The target was protein gp9 from Lysinibacillus: MVKPIPLHLLIHTVVYHEYDPNSPFQDFYKAPVSIEFVRMEPSNKLITNSNGESVTSKATLFVDATFSNPIPSFIEKSKIVFEGKEYYVHVIDTLYTMINTPHHWELIL

The starting binder was this nanobody, numbered sequentially along its chain: EVQLVESGGGLVQTGDSLRLSCAASGSISSIELMAWFRQAPGKQRELVARVDDEGDALYADFAKVRFTISRDTAKQTVYLQMSSLRPEDTAVYYCAVWLDDDLYWGQGTQVTVSS

Predicted complex (target, then binder):
Amino acid sequence: MVKPIPLHLLIHTVVYHEYDPNSPFQDFYKAPVSIEFVRMEPSNKLITNSNGESVTSKATLFVDATFSNPIPSFIEKSKIVFEGKEYYVHVIDTLYTMINTPHHWELIL
Amino acid sequence: EVQLVESGGGLVQTGDSLRLSCAASGSISSIELMAWFRQAPGKQRELVARVDDEGDALYADFAKVRFTISRDTAKQTVYLQMSSLRPEDTAVYYCAVWLDDDLYWGQGTQVTVSS
Repeated sequence: MVKPIPLHLLIHTVVYHEYDPNSPFQDFYKAPVSIEFVRMEPSNKLITNSNGESVTSKATLFVDATFSNPIPSFIEKSKIVFEGKEYYVHVIDTLYTMINTPHHWELIL
Repeated sequence: EVQLVESGGGLVQTGDSLRLSCAASGSISSIELMAWFRQAPGKQRELVARVDDEGDALYADFAKVRFTISRDTAKQTVYLQMSSLRPEDTAVYYCAVWLDDDLYWGQGTQVTVSS
């Protein structure tokens, strides 16, 4: 069973730019979306991205299915902006309730 | 068990104010967090505001200026004061409380804001 995120910690807002490799613009992103009631936690973990490359994670973004909004369909390589810094989504972990609905997401940045 | 009773909804006109109330009752220890959500037709439910057991409130951006959440710990009641109401505020408003790692929901109260 997935434990709830402590609700007092869901105090952040981030800007999510969905990766779009077919964008007619050089930046390869769709229009930005602000996601409220999330949690950015600093991180320093070695991870393997979808290309098999080792990278050091800079943060984990927690998004809660009940309290966070809006909740887009998360896509790897998307950009997260928080406090003026840019992060890129390496791994998306969806954690489910016992009835197989999303409880929250952990985006490894 | 926790039971939540919401009141204060109704039909109002643009620019009006409403105060929503939600009283929690039952076998209650310390309620960690009380909140208001809303759901407009065809849209996802969204958090409007929450207030913790120390009285600290957090608001969605759309609510920051026009709405005020508060709680009366002695009555285990949470309030939402809504001002300068607009048609886009039309929704079912739900009270929610976080207790013992569980989230409990009220039945909802309809707020309708006419032009």

The structures and binding effects described here, however plausible, were computed rather than measured.

The first design put glutamine in place of the binder's Leu33, in CDR1, which packed against the target's Leu7. This variant was predicted to bind less strongly than its parent, the starting nanobody. It could not be placed reliably on the target, perhaps because a polar amide makes a poor partner for leucine.

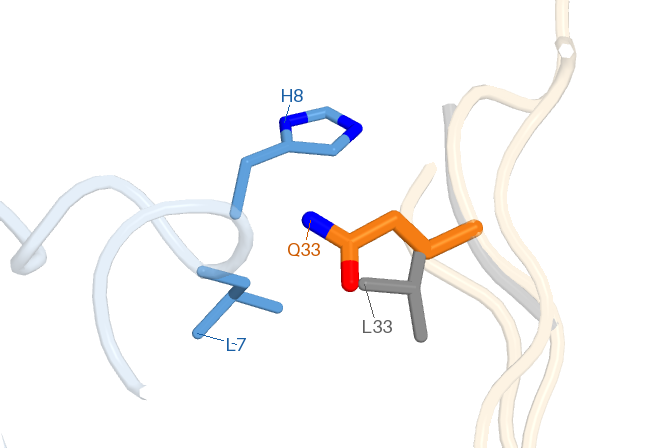
Glutamine in place of Leu33, overlaid on the parent's pose by target Leu7 and His8, with the old side chain gray, the new one orange and target residues blue. Here and below, any dashes link polar atoms that lie close in one sampled model; the text counts only contacts that most of the models share.

Next came phenylalanine in place of Leu58, a CDR2 residue resting on the target's Ile11 and Phe37. Judged against the parent, the mutation diminished predicted binding. No dependable pose emerged; a rigid ring may have fitted badly in this arrangement of the two proteins.

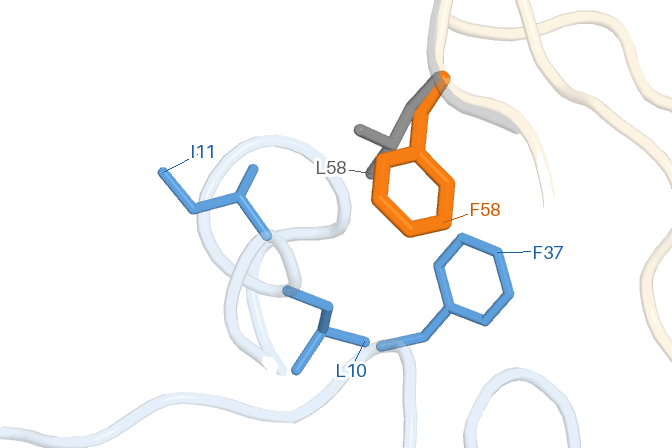
Phenylalanine in place of Leu58, overlaid on the parent's pose by target Leu10, Ile11 and Phe37.

We then had valine in place of CDR1's Glu32, which had no steady contact, and isoleucine in place of CDR3's Leu103, which lay against the target's Phe67. Following these mutations, the modelled complex showed impaired binding. Its geometry was uncertain, and neither change could be blamed alone.

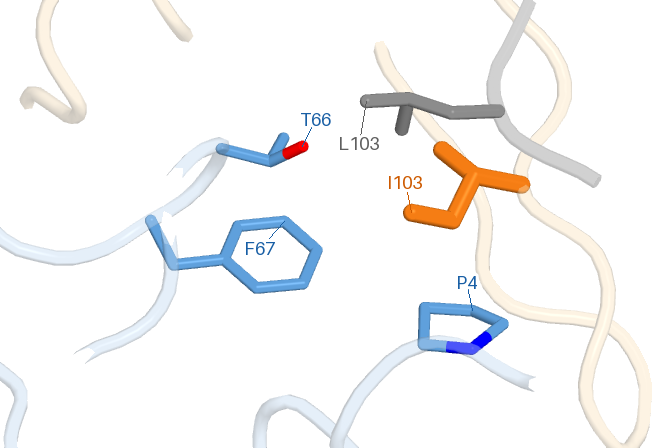
Isoleucine in place of Leu103, with target Pro4, Thr66 and Phe67.

Another design put tryptophan in place of Leu58, the partner of the target's Ile11 and Phe37. It seemed from the prediction that this variant bound less strongly than the parent. Again there was no trustworthy pose, and possibly too little room for a large ring.

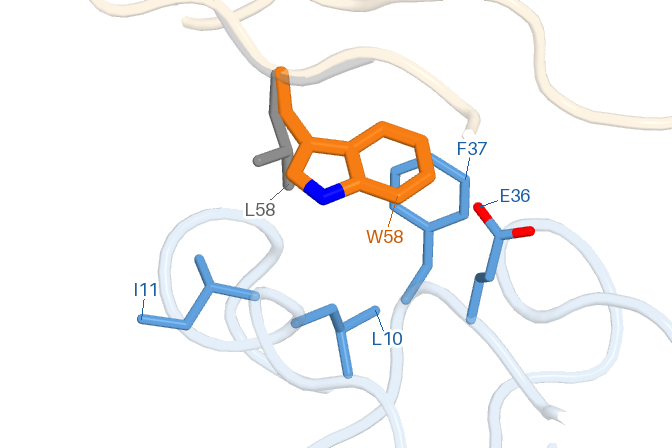
Tryptophan in place of Leu58, overlaid on the parent's pose by target Leu10, Ile11, Glu36 and Phe37.

Alanine in place of that same Leu58 came with asparagine in place of Asp101, a CDR3 residue grazing the target's Pro4. Relative to the parent, the pair conferred weaker computed binding. The pose was unresolved. Alanine could have given up leucine's hydrophobic packing, though the second mutation clouded that reading.

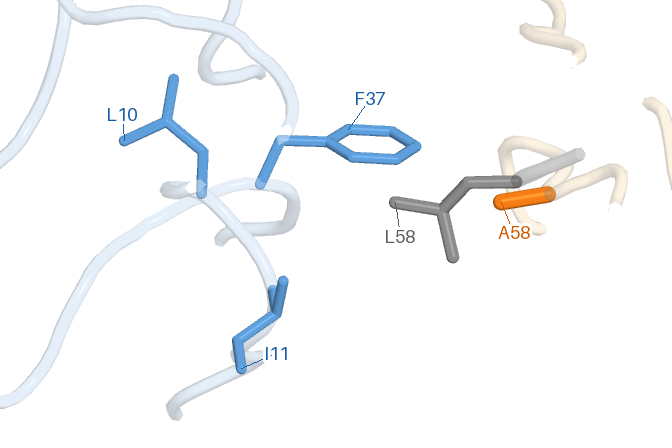
Alanine in place of Leu58, with target Leu10, Ile11 and Phe37.

Then came lysine in place of CDR2's Arg50, which brushed the target's Leu7, His8 and Ile11, and tyrosine in place of Leu103, on the target's Phe67. Afterwards the complex showed poorer predicted binding, so the starting nanobody remained the parent. No convincing placement was found. Lysine kept a long, charged chain beside a largely hydrophobic patch, but tyrosine's bulk might equally have mattered.

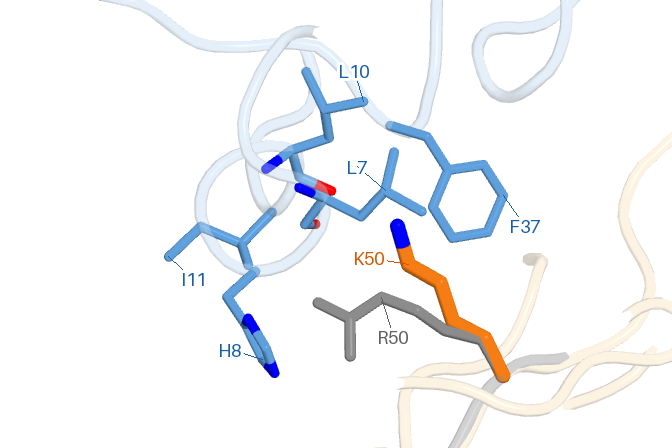
Lysine in place of Arg50, overlaid on the parent's pose by target Leu7, His8, Leu10, Ile11 and Phe37.

The next design had alanine in place of Arg50, with its light contacts to that patch, and glycine in place of CDR3's Asp102, which held no steady contact. This variant was expected to bind more strongly, and it became the parent. Ala50 just reached the target's Leu7, Gly102 skimmed its Met1, and the pose shifted. The binder's Glu32 gained a salt bridge to Lys3, its Leu33 reached Phe67, and its Leu58 moved from Ile11 to Leu7. Meanwhile, its Trp98 left Leu7 and its Trp105 left Thr66. Removing arginine's bulk may have let the nanobody settle differently, although glycine's flexibility could also have contributed.

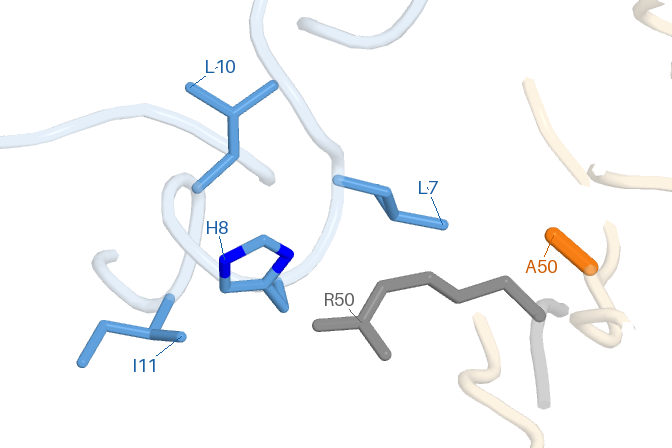
Alanine in place of Arg50, with target Leu7, His8, Leu10 and Ile11.

On this background came leucine in place of Asp101 and isoleucine in place of Gly102, both at the fringe of the target's Met1. Against the parent, these mutations reduced modelled binding. The nanobody had no reliable position. Aspartate and glycine often suit turns, so two bulky replacements may have disturbed CDR3.

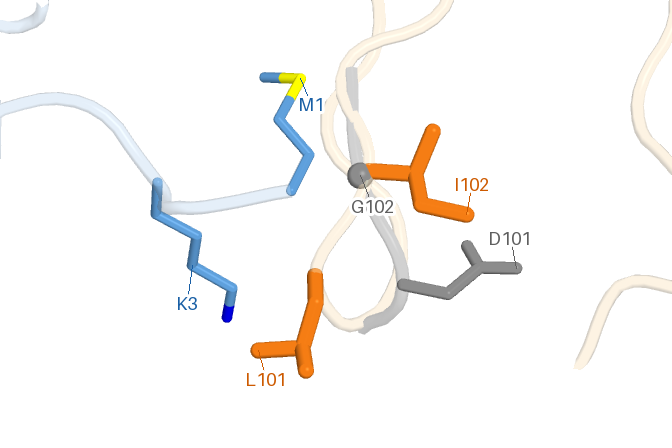
Leucine and isoleucine in place of Asp101 and Gly102, overlaid on the parent's pose by target Met1 and Lys3.

We next had threonine in place of Ala50, which lightly touched the target's Leu7. Following the mutation, predicted binding was essentially unchanged, and the parent stood. Thr50 packed on Leu7, and the binder's Gln44 met the target's Ile71. Apparently a slightly larger neutral side chain fitted without adding much.

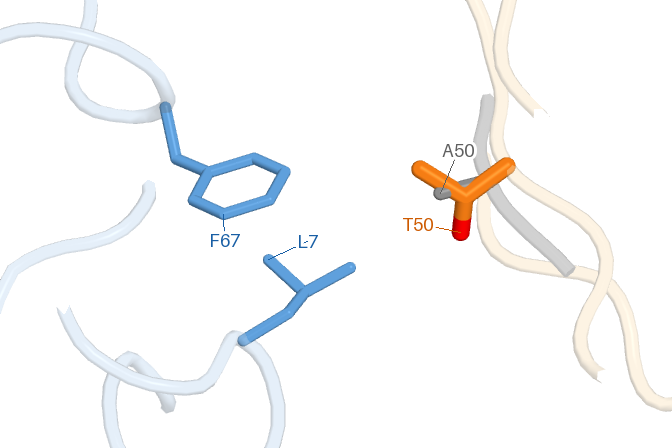
Threonine in place of Ala50, with target Leu7 and Phe67.

Arginine in place of CDR2's Tyr59 was paired with alanine in place of CDR3's Leu99; the old residues grazed the target's Phe37 and Lys3, respectively. The variant appeared, in the model, to bind less strongly than the parent. Its pose was uncertain, and such faint original contacts did not explain the loss.

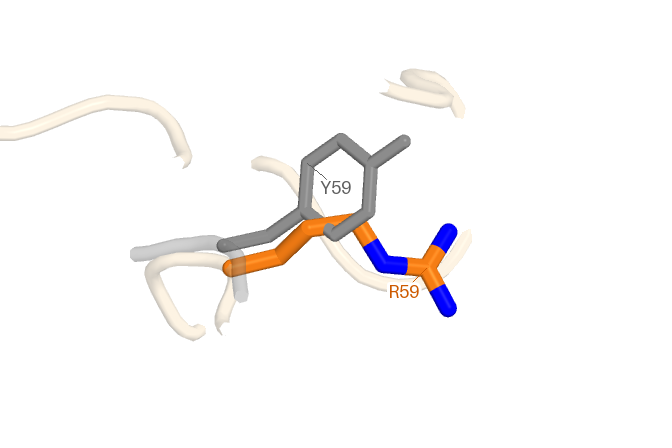
Arginine in place of Tyr59, with no target residue close enough to draw.

Then came tyrosine in place of Leu58, now against the target's Leu7, and methionine in place of Leu103, now only brushing its Thr66. Judged against the parent, the pair conferred greatly improved predicted binding, and both were carried forward. Tyr58 packed on the target's Leu7 and His8, while Met103 had no steady contact. The ring's reach to histidine was a plausible reason, though neither mutation was tested alone. Rings at position 58 had fared poorly before the pose shifted, so the changed surroundings, or tyrosine's hydroxyl, may have mattered.

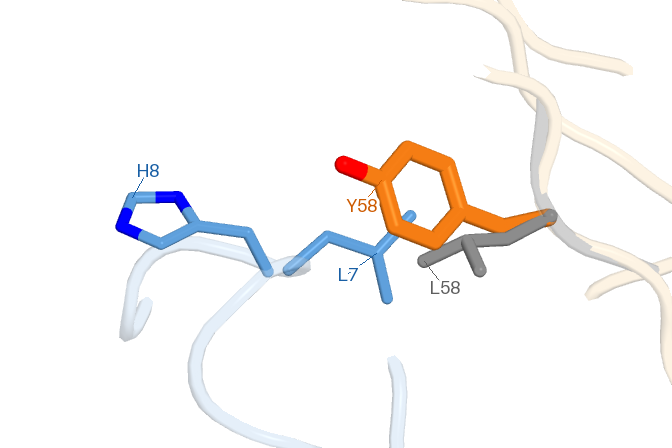
Tyrosine in place of Leu58, with target Leu7 and His8.

Another CDR3 design put valine in place of Leu99, which made a backbone hydrogen bond to the target's Lys3, and isoleucine in place of Asp100, which grazed that lysine. With these mutations, the complex showed much the same computed binding, and neither was kept. Both new residues made backbone hydrogen bonds to Lys3, and the binder's Met103 gained packing on Met1 and Pro4. Such bonds need no particular side chain, which might explain the tolerance.

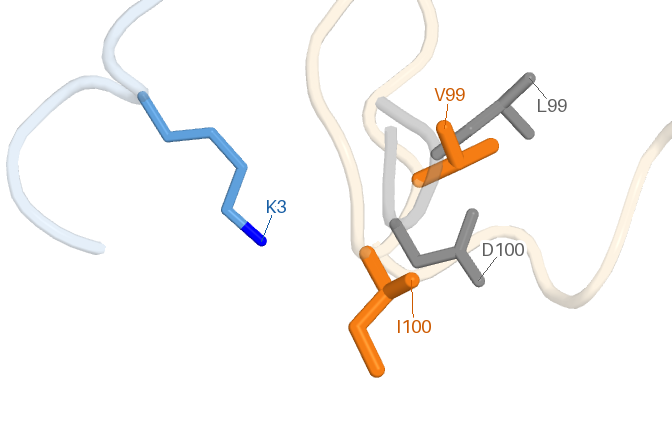
Valine and isoleucine in place of Leu99 and Asp100, with target Lys3.

Next was isoleucine in place of Tyr59, at the edge of the target's Phe37. The variant was predicted to bind about as strongly as the parent, which stayed. Ile59 made similarly slight contact, and the binder's Leu47 lost its packing on the target's Phe67. The tyrosine ring seemed dispensable.

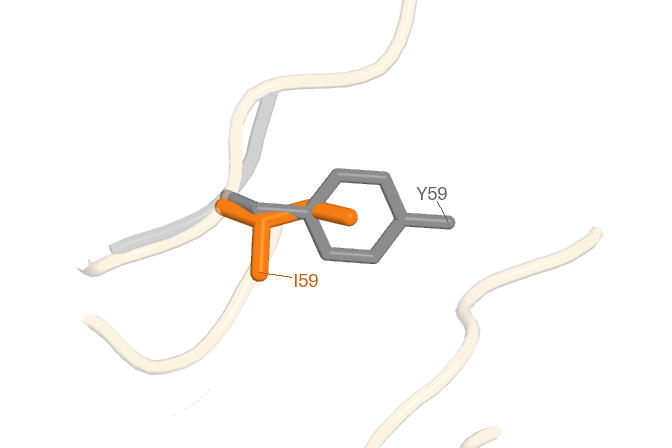
Isoleucine in place of Tyr59, with no target residue close enough to draw.

We then had leucine in place of Trp98, a CDR3 residue lying against the target's Pro4 and Phe67. Compared with the parent, this mutation improved modelled binding and was carried forward. Leu98 packed on the target's Lys3 and Pro4. The binder's Met103 also gained Pro4, although its Leu47 lost Phe67. A smaller hydrophobic side chain may have let CDR3 nestle against the start of the target's chain.

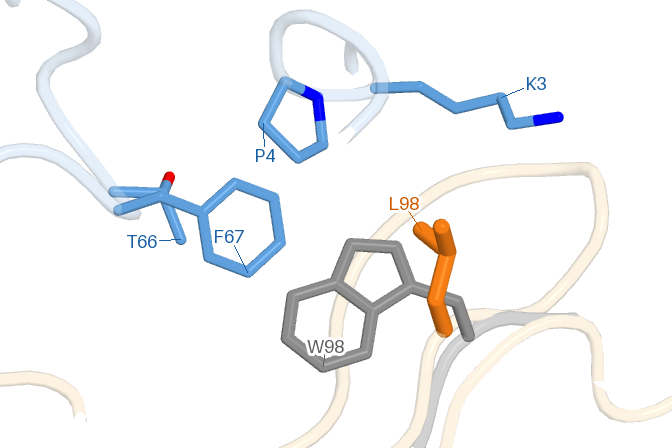
Leucine in place of Trp98, with target Lys3, Pro4, Thr66 and Phe67.

Glycine in place of CDR1's Ser30, which lacked steady contacts, came with arginine in place of Ala50, just touching the target's Leu7. Following these mutations, the complex showed severely impaired predicted binding, and both were dropped. No credible pose remained. That fitted the idea that a long, charged residue crowded position 50, though the glycine could have shared responsibility.

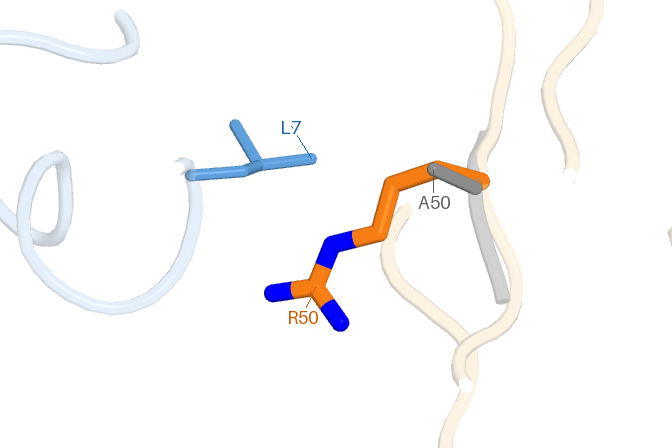
Arginine in place of Ala50, with target Leu7.

Then came arginine in place of CDR2's Asp56, which had no lasting contact, and isoleucine in place of Leu99, which skimmed the target's Lys3. It seemed from the computation that this variant bound about as strongly as the parent, and it was set aside. Arg56 grazed the target's His8, Ile99 still skimmed Lys3, and the binder's Met103 lost its packing on Pro4 and Thr66. Both mutated sites were probably too peripheral to matter much.

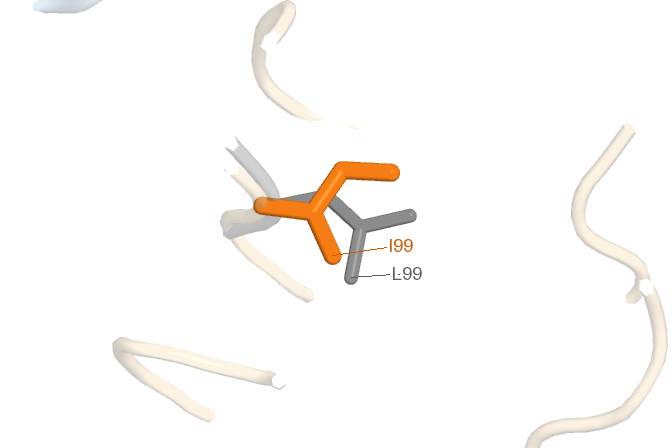
Isoleucine in place of Leu99, with no target residue close enough to draw.

Another design put phenylalanine in place of Tyr104, a CDR3 residue without a steady target contact. Judged against the parent, it conferred no real change in expected binding and was not retained. Phe104 found no partner either, suggesting that the hydroxyl had contributed little.

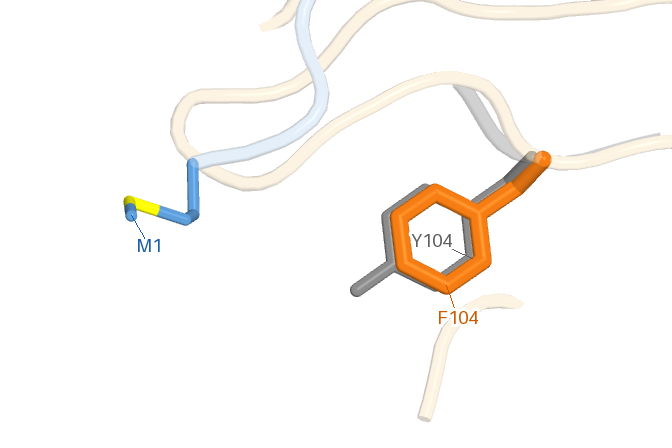
Phenylalanine in place of Tyr104, with target Met1.

The best design overall therefore carried Ala50, Tyr58, Leu98, Gly102 and Met103. It had a confidently modelled interface and was predicted to bind far better than the starting nanobody.

Its sequence was: EVQLVESGGGLVQTGDSLRLSCAASGSISSIELMAWFRQAPGKQRELVAAVDDEGDAYYADFAKVRFTISRDTAKQTVYLQMSSLRPEDTAVYYCAVLLDDGMYWGQGTQVTVSS

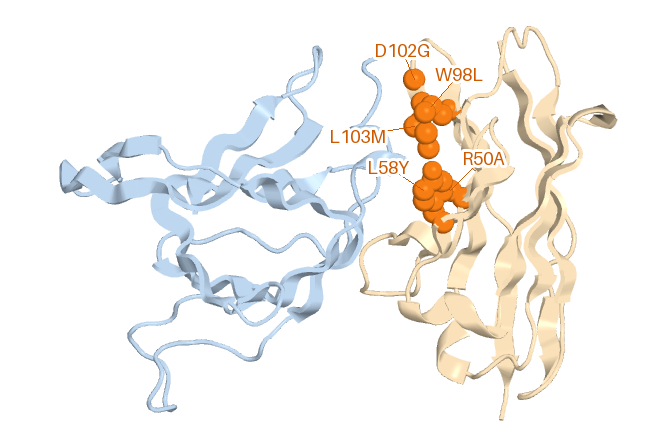
The whole final complex, with the target pale blue, the binder pale orange and side chains differing from the start as orange spheres.

So what did this target want? The predictions favored hydrophobic cover for its Leu7, supplied by the binder's Leu33, Leu47 and Tyr58, with the tyrosine also reaching His8. They favored aliphatic or flexible nonpolar side chains around its Pro4, from Leu98 and Met103. The target's Phe67 was covered by the binder's Leu33, Met103 and framework Phe37, while the target's own Phe37 met the binder's Leu47 and Ala60.

Polar contacts completed the modelled interface: the binder's Glu32 formed a salt bridge with Lys3, and its Gln44, Glu46 and Asp61 made hydrogen bonds with Ile71, Asn69 and Glu36, the last through backbone and despite neighboring like charges.

Within the binder, the predictions favored a small, neutral residue at 50 and leucine over tryptophan at 98, and tolerated conservative or hydrophobic swaps at 59, 99 and 104. They argued against glutamine at 33, bulky residues at 101 and 102 together and, on evidence from paired mutations, long positive side chains at 50. An aromatic ring at 58 was favored only as tyrosine, alongside Met103, and after the pose had shifted.